Reading an antibody interface against a CAP domain

The target was a CAP domain-containing protein from Diversisporales, possibly a single domain of it: MNKNLMLQLVNNERQKAGVKELVWDSRLEKVAQLQSEFMASCNSCTHASDSGNLGTRVEAQGFSWSGCAENVAEGYKDEESVVKGWLTSSGHKNNMLNPKYTHFGAGHQKGFWAQVYGSEL

The starting binder was an antibody Fv: VH: EVQLVQSGAEVKKPGASVKVSCKASGYTSTSRTIHWVRQAPGQGLEWIGGISVRYGRGFYRRKFQGRVTMTADTSTSTVYMELSSLRSEDTAVYYCARSLPTSNALAYWGQGTLVTVSS VL: DVQVTQSPSSLSASVGDRVTITCRSSESLLASDGKYQLSWYLHKPGKAPQLLIYEASTRASGVPDRFSGSGSGTDFTLTISSLQPEDFATYYCQQYNMMPFTFGQGTKVEIK

Here is the predicted structure of the unmutated complex.
Amino acid sequence: MNKNLMLQLVNNERQKAGVKELVWDSRLEKVAQLQSEFMASCNSCTHASDSGNLGTRVEAQGFSWSGCAENVAEGYKDEESVVKGWLTSSGHKNNMLNPKYTHFGAGHQKGFWAQVYGSEL
Amino acid sequence: EVQLVQSGAEVKKPGASVKVSCKASGYTSTSRTIHWVRQAPGQGLEWIGGISVRYGRGFYRRKFQGRVTMTADTSTSTVYMELSSLRSEDTAVYYCARSLPTSNALAYWGQGTLVTVSS
Amino acid sequence: DVQVTQSPSSLSASVGDRVTITCRSSESLLASDGKYQLSWYLHKPGKAPQLLIYEASTRASGVPDRFSGSGSGTDFTLTISSLQPEDFATYYCQQYNMMPFTFGQGTKVEIK
């Protein structure tokens, strides 16, 4: 997965919506990558995890959150297509464009994609 | 079954500090977050903050930032909350609580610790 | 901060009555997984709070069937279908979608 491209695609949409750009965060990246690996291991597109709920998984990487959100997807070929896919879903789009988030990470494993958004506490 | 056992009641003077312990038993994982909630007399429940036990990292509600410190001792499965510069408004029952595995809802609660700050 | 407001502040009821308590949030409590991040607790003096309902409508383990939760978005309800003697307590809703976690002010359910 191309990190710079994923960040640019998301920030382009945020710029169009008049919201502040996100900063890439290696801790949120790790959360997203672990979720992508979990989804690949069970062949299921899900927010479920063997490592707890999103808030717990984010805190486990040392990110003290005041808010957090996760987008997941399966079967997209590249960063551009998965971001376009998320934009067609109001729930996923709301996560991408929520002005309260400041930090971002993403991951990919064998056709499973995850994004994690966070605001610091 | 998960049990959280807290230290006993404390009486403190204004300006002092208090350190409340919360010992977990009945489970093997120390990776879960422990939250702290208090209730002052005649008041509702108020979230103070929490600690990621695995990383020993505390996170605090802004009004407590600078006065509260949370620590963990994984060898004894115990977390601590220390509140400094005590005022009479800090008189409350202090609870530790743990979330469910799949939700941040607070499922497991300690018995509570009464802290009285008398002027 | 996300505020949650309960109604009523107190009520008087008899054993066997249907009791309804409402909780309103200042913003949506919908999380990424489609679950509403709202819980209900029962609290008696001298006891720890007890989780009744989480994710707005999921009953916690060991909680009797007479307790049910409903609602979506910003508006949520706890229902006790037939009040029992052990149900006289103070009830709190809590949002856990955003930190700081916040509780409603409480609803005291008293015997008539």

HC and LC mark the binder's heavy and light chains, and numbering runs sequentially along each chain. The site centered on target residues G52 to E70, where a helix carrying E59 and A60 led through a loop containing G62, S64 and W65 into a strand beginning at S66. Target R27, H47, K100, E120 and L121 lay around this stretch. At the start, CDR-H2 faced the end of the helix, CDR-H3 met target N53, CDR-L3 lay along target W65 to G67, and CDR-L1 reached target H47, E70 and K100. All structures and outcomes here were computed, not measured.

1. Predicted affinity (HC S52I with HC T102D): a large decline from the starting design, which remained the current lead. HC S52 in CDR-H2 had only grazed target E59, as HC T102 in CDR-H3 had grazed target N53. The variant could not be placed reliably on the target, so its contacts offered no explanation, and this trial could not separate the added bulk from the added charge.

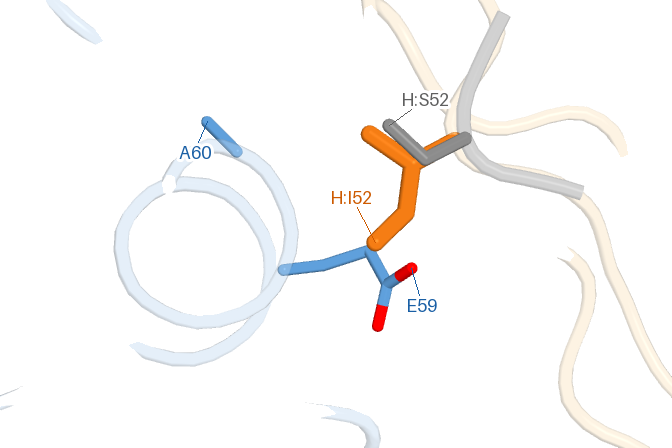
HC S52I overlaid on the earlier pose near target E59 and A60, with the old side chain gray, the new one orange and target residues blue. Only one of the repeated predictions is pictured each time, with dashes for its possible hydrogen bonds; the text goes by what most predictions agree on, which may be fewer bonds.

2. Basically, HC R57H pushed predicted binding upward. In CDR-H2, the arginine had rested on target G62 and hydrogen-bonded to its backbone, but sat close to the like charge of target R27. Histidine still lay against G62 and formed a hydrogen bond to target S64. That bond, and relief from an uncompensated repulsion, may explain the gain. The edit was carried forward.

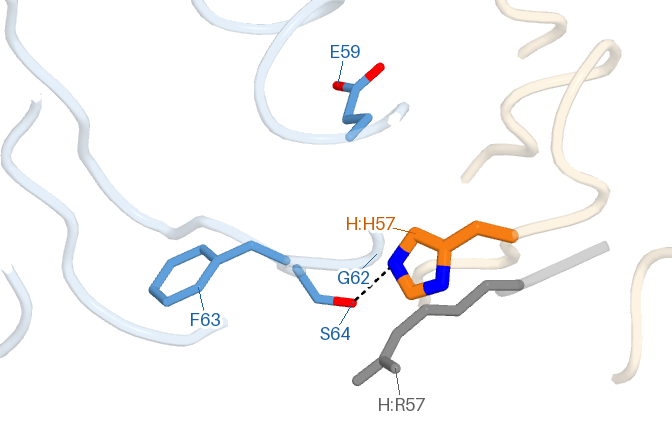
HC R57H beside target G62, F63 and S64.

3. The modeled complex suggested that HC Y55L with HC F59Q loosened binding relative to the current lead. HC L55 still touched target A60, and HC Q59 reached target S64 and L121 as well as E59. However, HC S52, H57 and N104 lost contacts with target E59, G62 and T56, respectively. The aromatic rings may have helped seat CDR-H2, though neither edit was tested alone.

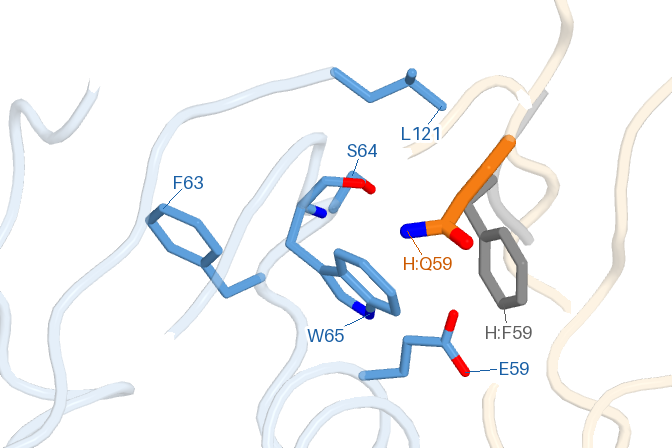
HC F59Q among target E59, S64, W65 and L121.

4. With LC P100L, the modeled complex seemed far more loosely bound. This CDR-L3 proline had only brushed target L121, and the leucine variant had no dependable docking position. Because proline restricts the backbone, its likely role was to shape the loop for its neighbors.

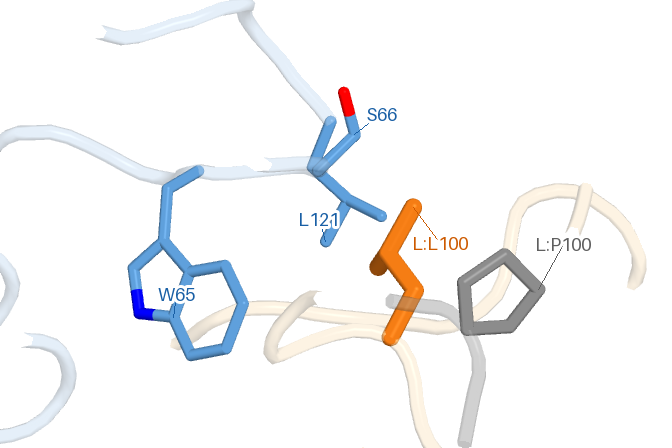
LC P100L superimposed on the earlier pose, with target W65, S66 and L121.

5. Predicted affinity (HC T33V): a steep drop from the current lead. The CDR-H1 threonine had hydrogen-bonded to target E59, while the variant yielded no trustworthy arrangement. Valine has nearly the same shape but puts a methyl in place of the hydroxyl, which suggests that the polar bond to the glutamate mattered.

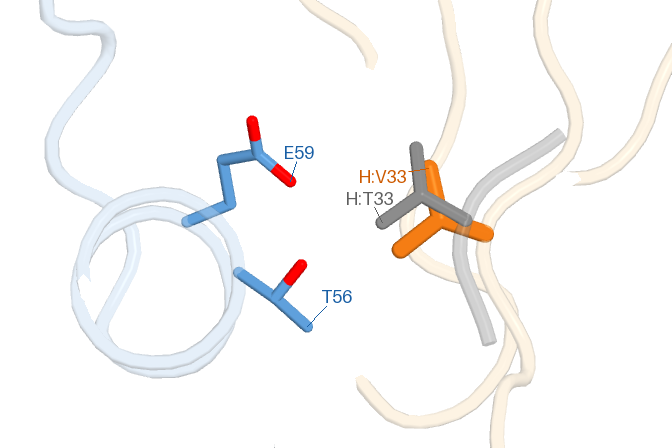
HC T33V laid over the earlier pose near target T56 and E59.

6. HC T33V together with HC H57K pushed computed binding sharply downward. The edits removed the hydroxyl that had bonded to target E59 and the histidine that had met target G62 and S64, and no reliable complex emerged. Since HC T33V had caused a similar fall by itself, the trial said little about lysine.

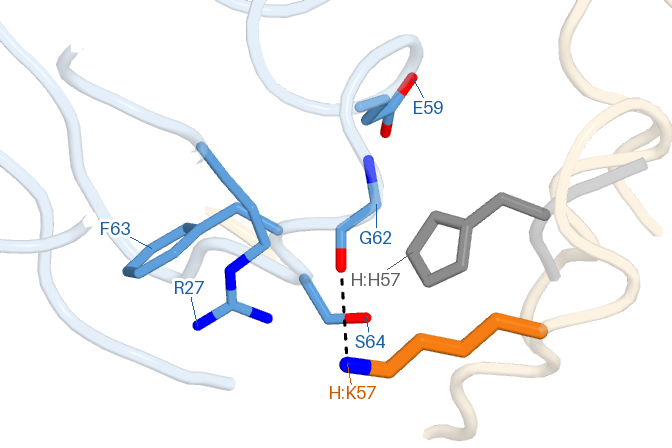
HC H57K with target R27, E59, G62 and S64.

7. Modeling suggested that HC P101N with LC E27W greatly loosened binding. In CDR-H3, HC N101 gained a backbone hydrogen bond with target N53, which the proline had scarcely reached. In CDR-L1, tryptophan gave up the salt bridge to target K100, and LC S32 lost its bond to target H47. The light-chain losses were the more plausible cause, but the edits were not separated.

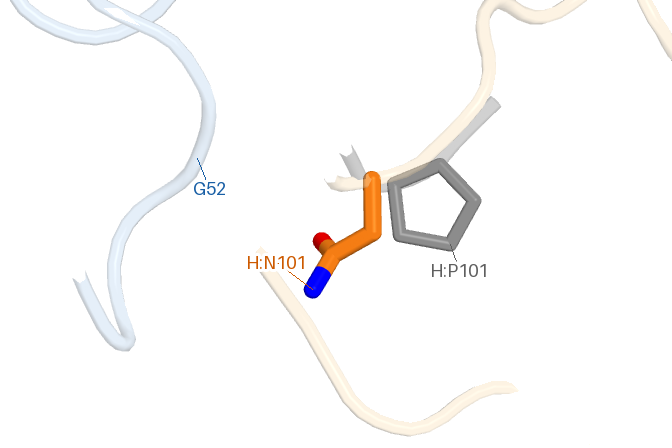
HC P101N next to target G52.

8. With LC S32R and LC M99Q, the predicted complex seemed about as tightly bound as the current lead. LC R32 leaned on target H47 but gave up the serine's hydrogen bonds to target H47 and E70. LC Q99 kept the backbone bond to target S66 and the packing on W65, left L121, and added a hydrogen bond to E59. Losses and gains may have canceled, and neither edit was kept.

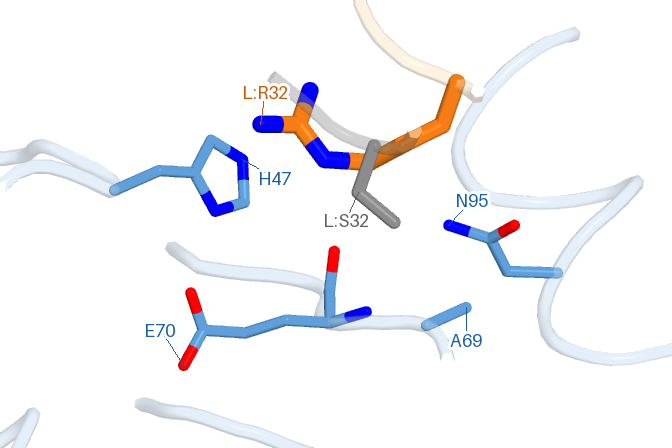
LC S32R near target H47, E70 and N95.

9. Predicted affinity (HC S52I with LC M99R): an improvement over the current lead. Isoleucine extended the serine's contact with target E59 to include target S64. Arginine preserved the methionine's packing and its backbone bond to target S66, while adding a salt bridge to target E59. Its long chain and charged tip appeared to suit an acid lying near the ring of target W65. Elsewhere, framework HC W47 met target L121, and HC Y55 bonded to the backbone of target A60. Both edits were carried forward, with their shares of the gain unresolved by this trial.

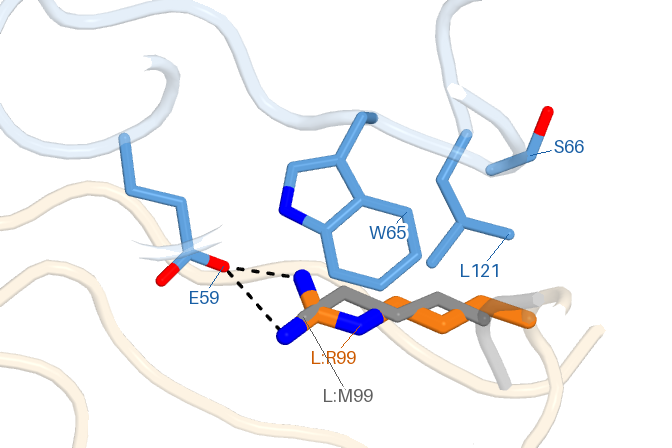
LC M99R among target E59, W65, S66 and L121.

10. Basically, HC H57K moved predicted binding upward. In the current lead, the histidine no longer held any steady contact. Lysine hydrogen-bonded to the backbone of target G62, lay against S64 and formed a salt bridge with E120. Like the original arginine, it sat near target R27, so positive charge was apparently acceptable here when it also found an acidic partner. The edit was kept.

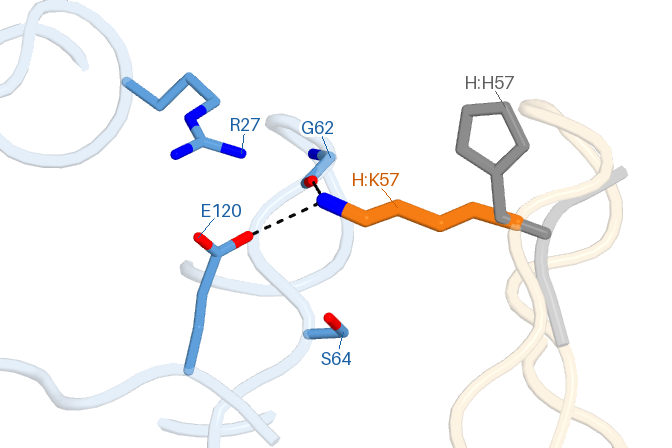
HC H57K with target R27, G62, S64 and E120.

11. The modeled complex suggested that HC P101I left binding essentially unchanged. Where proline had made only glancing contact, isoleucine formed backbone hydrogen bonds with target N53 and T56, but HC S103 lost its own bond to N53. This looked like a redistribution within CDR-H3, and the proline stayed.

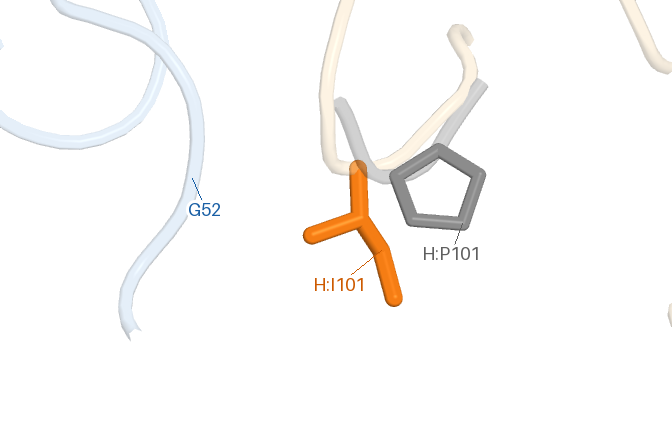
HC P101I beside target G52.

12. With HC F59Y and HC N104I, the computed complex seemed more loosely bound. Tyrosine retained the ring's packing and added a hydrogen bond to target E59. Isoleucine stayed against target W65 but replaced the asparagine's hydrogen bond to target N53 with simple packing. HC K57 also lost contact with target S64, and LC F101 with target W65. Removing a polar partner for N53 may have been costly, although either edit could have been responsible.

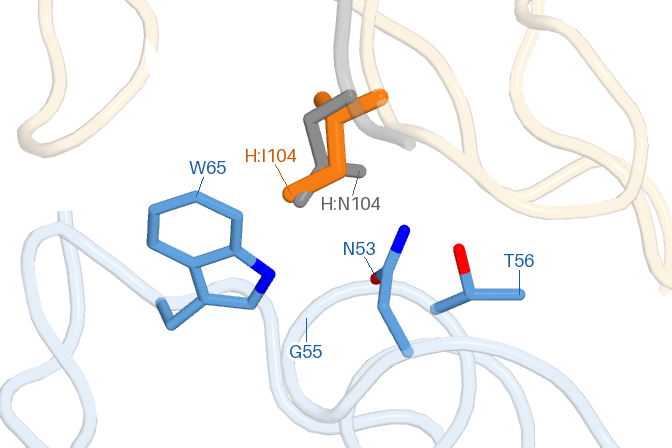
HC N104I near target N53, T56 and W65.

13. Predicted affinity (HC I52S): a large decline from the current lead. Isoleucine had spanned target E59, G62 and S64, whereas serine reached only E59. HC W47, Y55 and K57 lost contacts too, suggesting that the branched side chain braced the surrounding interface. This reversal isolated the value of HC I52 in this design. It also pointed to HC T102D as the liability in trial 1, though the neighboring residues had differed then.

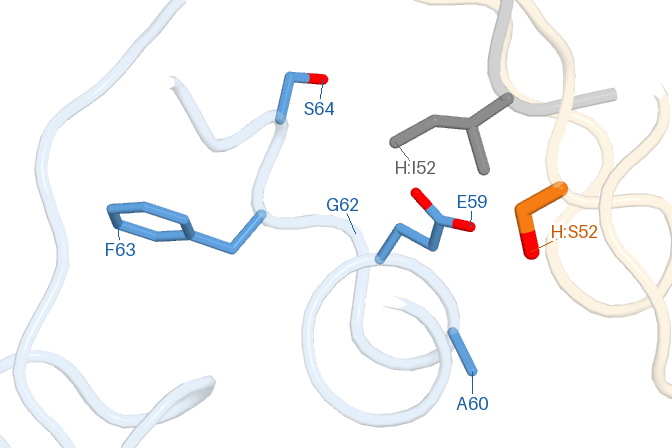
HC I52S facing target E59, G62 and S64.

14. HC P101Y pushed predicted binding neither up nor down. Unlike the marginally engaged proline, tyrosine lay against target S51 and G52 and made hydrogen bonds with target D50, G52 and N53. The contacts did not explain why this brought no gain, and the edit was not kept.

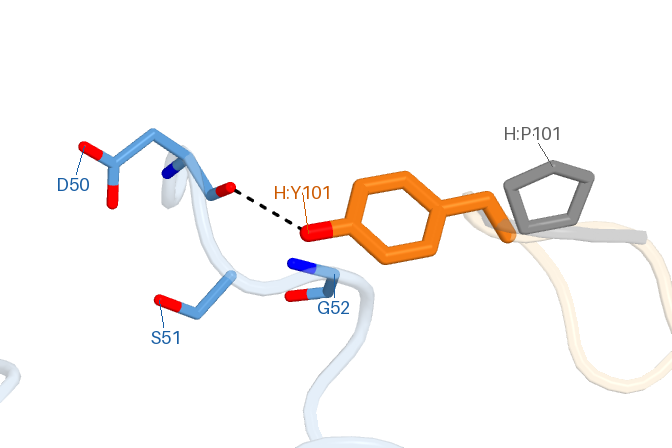
HC P101Y alongside target D50, S51 and G52.

15. The modeled complex suggested that LC M98N bound about as well as the current lead. Methionine had rested on target S66 and G67, while the shorter asparagine only skimmed them, and HC N104 lost its packing on target W65. Those contacts apparently contributed little. The current lead was retained.

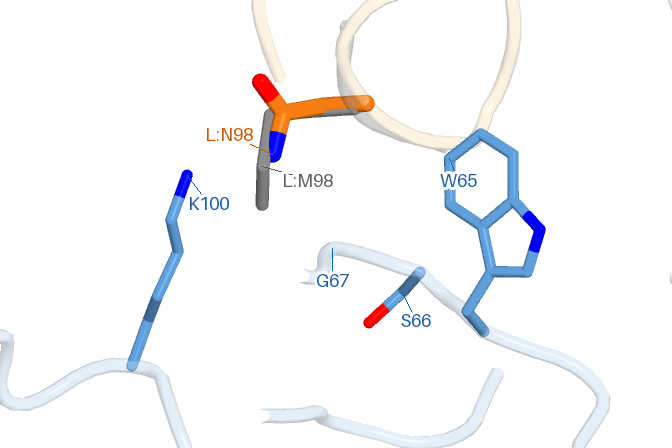
LC M98N near target S66, G67 and K100.

The best design came from trial 10, differed from the start by HC S52I, HC R57K and LC M99R, and had this sequence: VH: EVQLVQSGAEVKKPGASVKVSCKASGYTSTSRTIHWVRQAPGQGLEWIGGIIVRYGKGFYRRKFQGRVTMTADTSTSTVYMELSSLRSEDTAVYYCARSLPTSNALAYWGQGTLVTVSS VL: DVQVTQSPSSLSASVGDRVTITCRSSESLLASDGKYQLSWYLHKPGKAPQLLIYEASTRASGVPDRFSGSGSGTDFTLTISSLQPEDFATYYCQQYNMRPFTFGQGTKVEIK

It was predicted to bind far better than the starting design, and its interface was modeled with confidence.

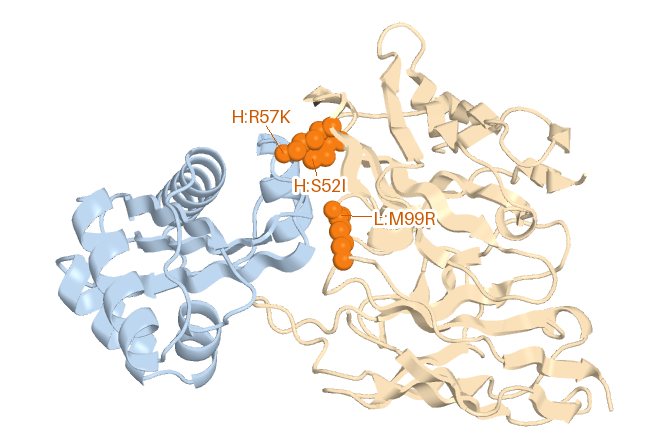
The whole final complex, with the target pale blue, the binder pale orange and side chains that differ from the start as orange spheres.

The predictions favored a binder that surrounded target E59 with complementary chemistry: a hydroxyl at HC 33, a branched hydrophobic side chain at HC 52 and, on evidence from a paired edit, arginine at LC 99, whose backbone also bonded to target S66. At HC 57 they favored a lysine able to reach target E120, and at LC 100 the proline that probably shaped CDR-L3.

Less directly, paired edits supported keeping the aromatic HC Y55 and HC F59, the polar HC N104 beside target N53, and the acidic LC E27 opposite target K100. HC 101 tolerated isoleucine or tyrosine, and LC 98 tolerated asparagine, without predicted benefit. The clearest things to avoid were removing the HC 33 hydroxyl, shrinking HC I52 and replacing LC P100 with leucine, while an acid at HC 102 remained suspect. Extra contacts alone did not reliably improve predicted binding.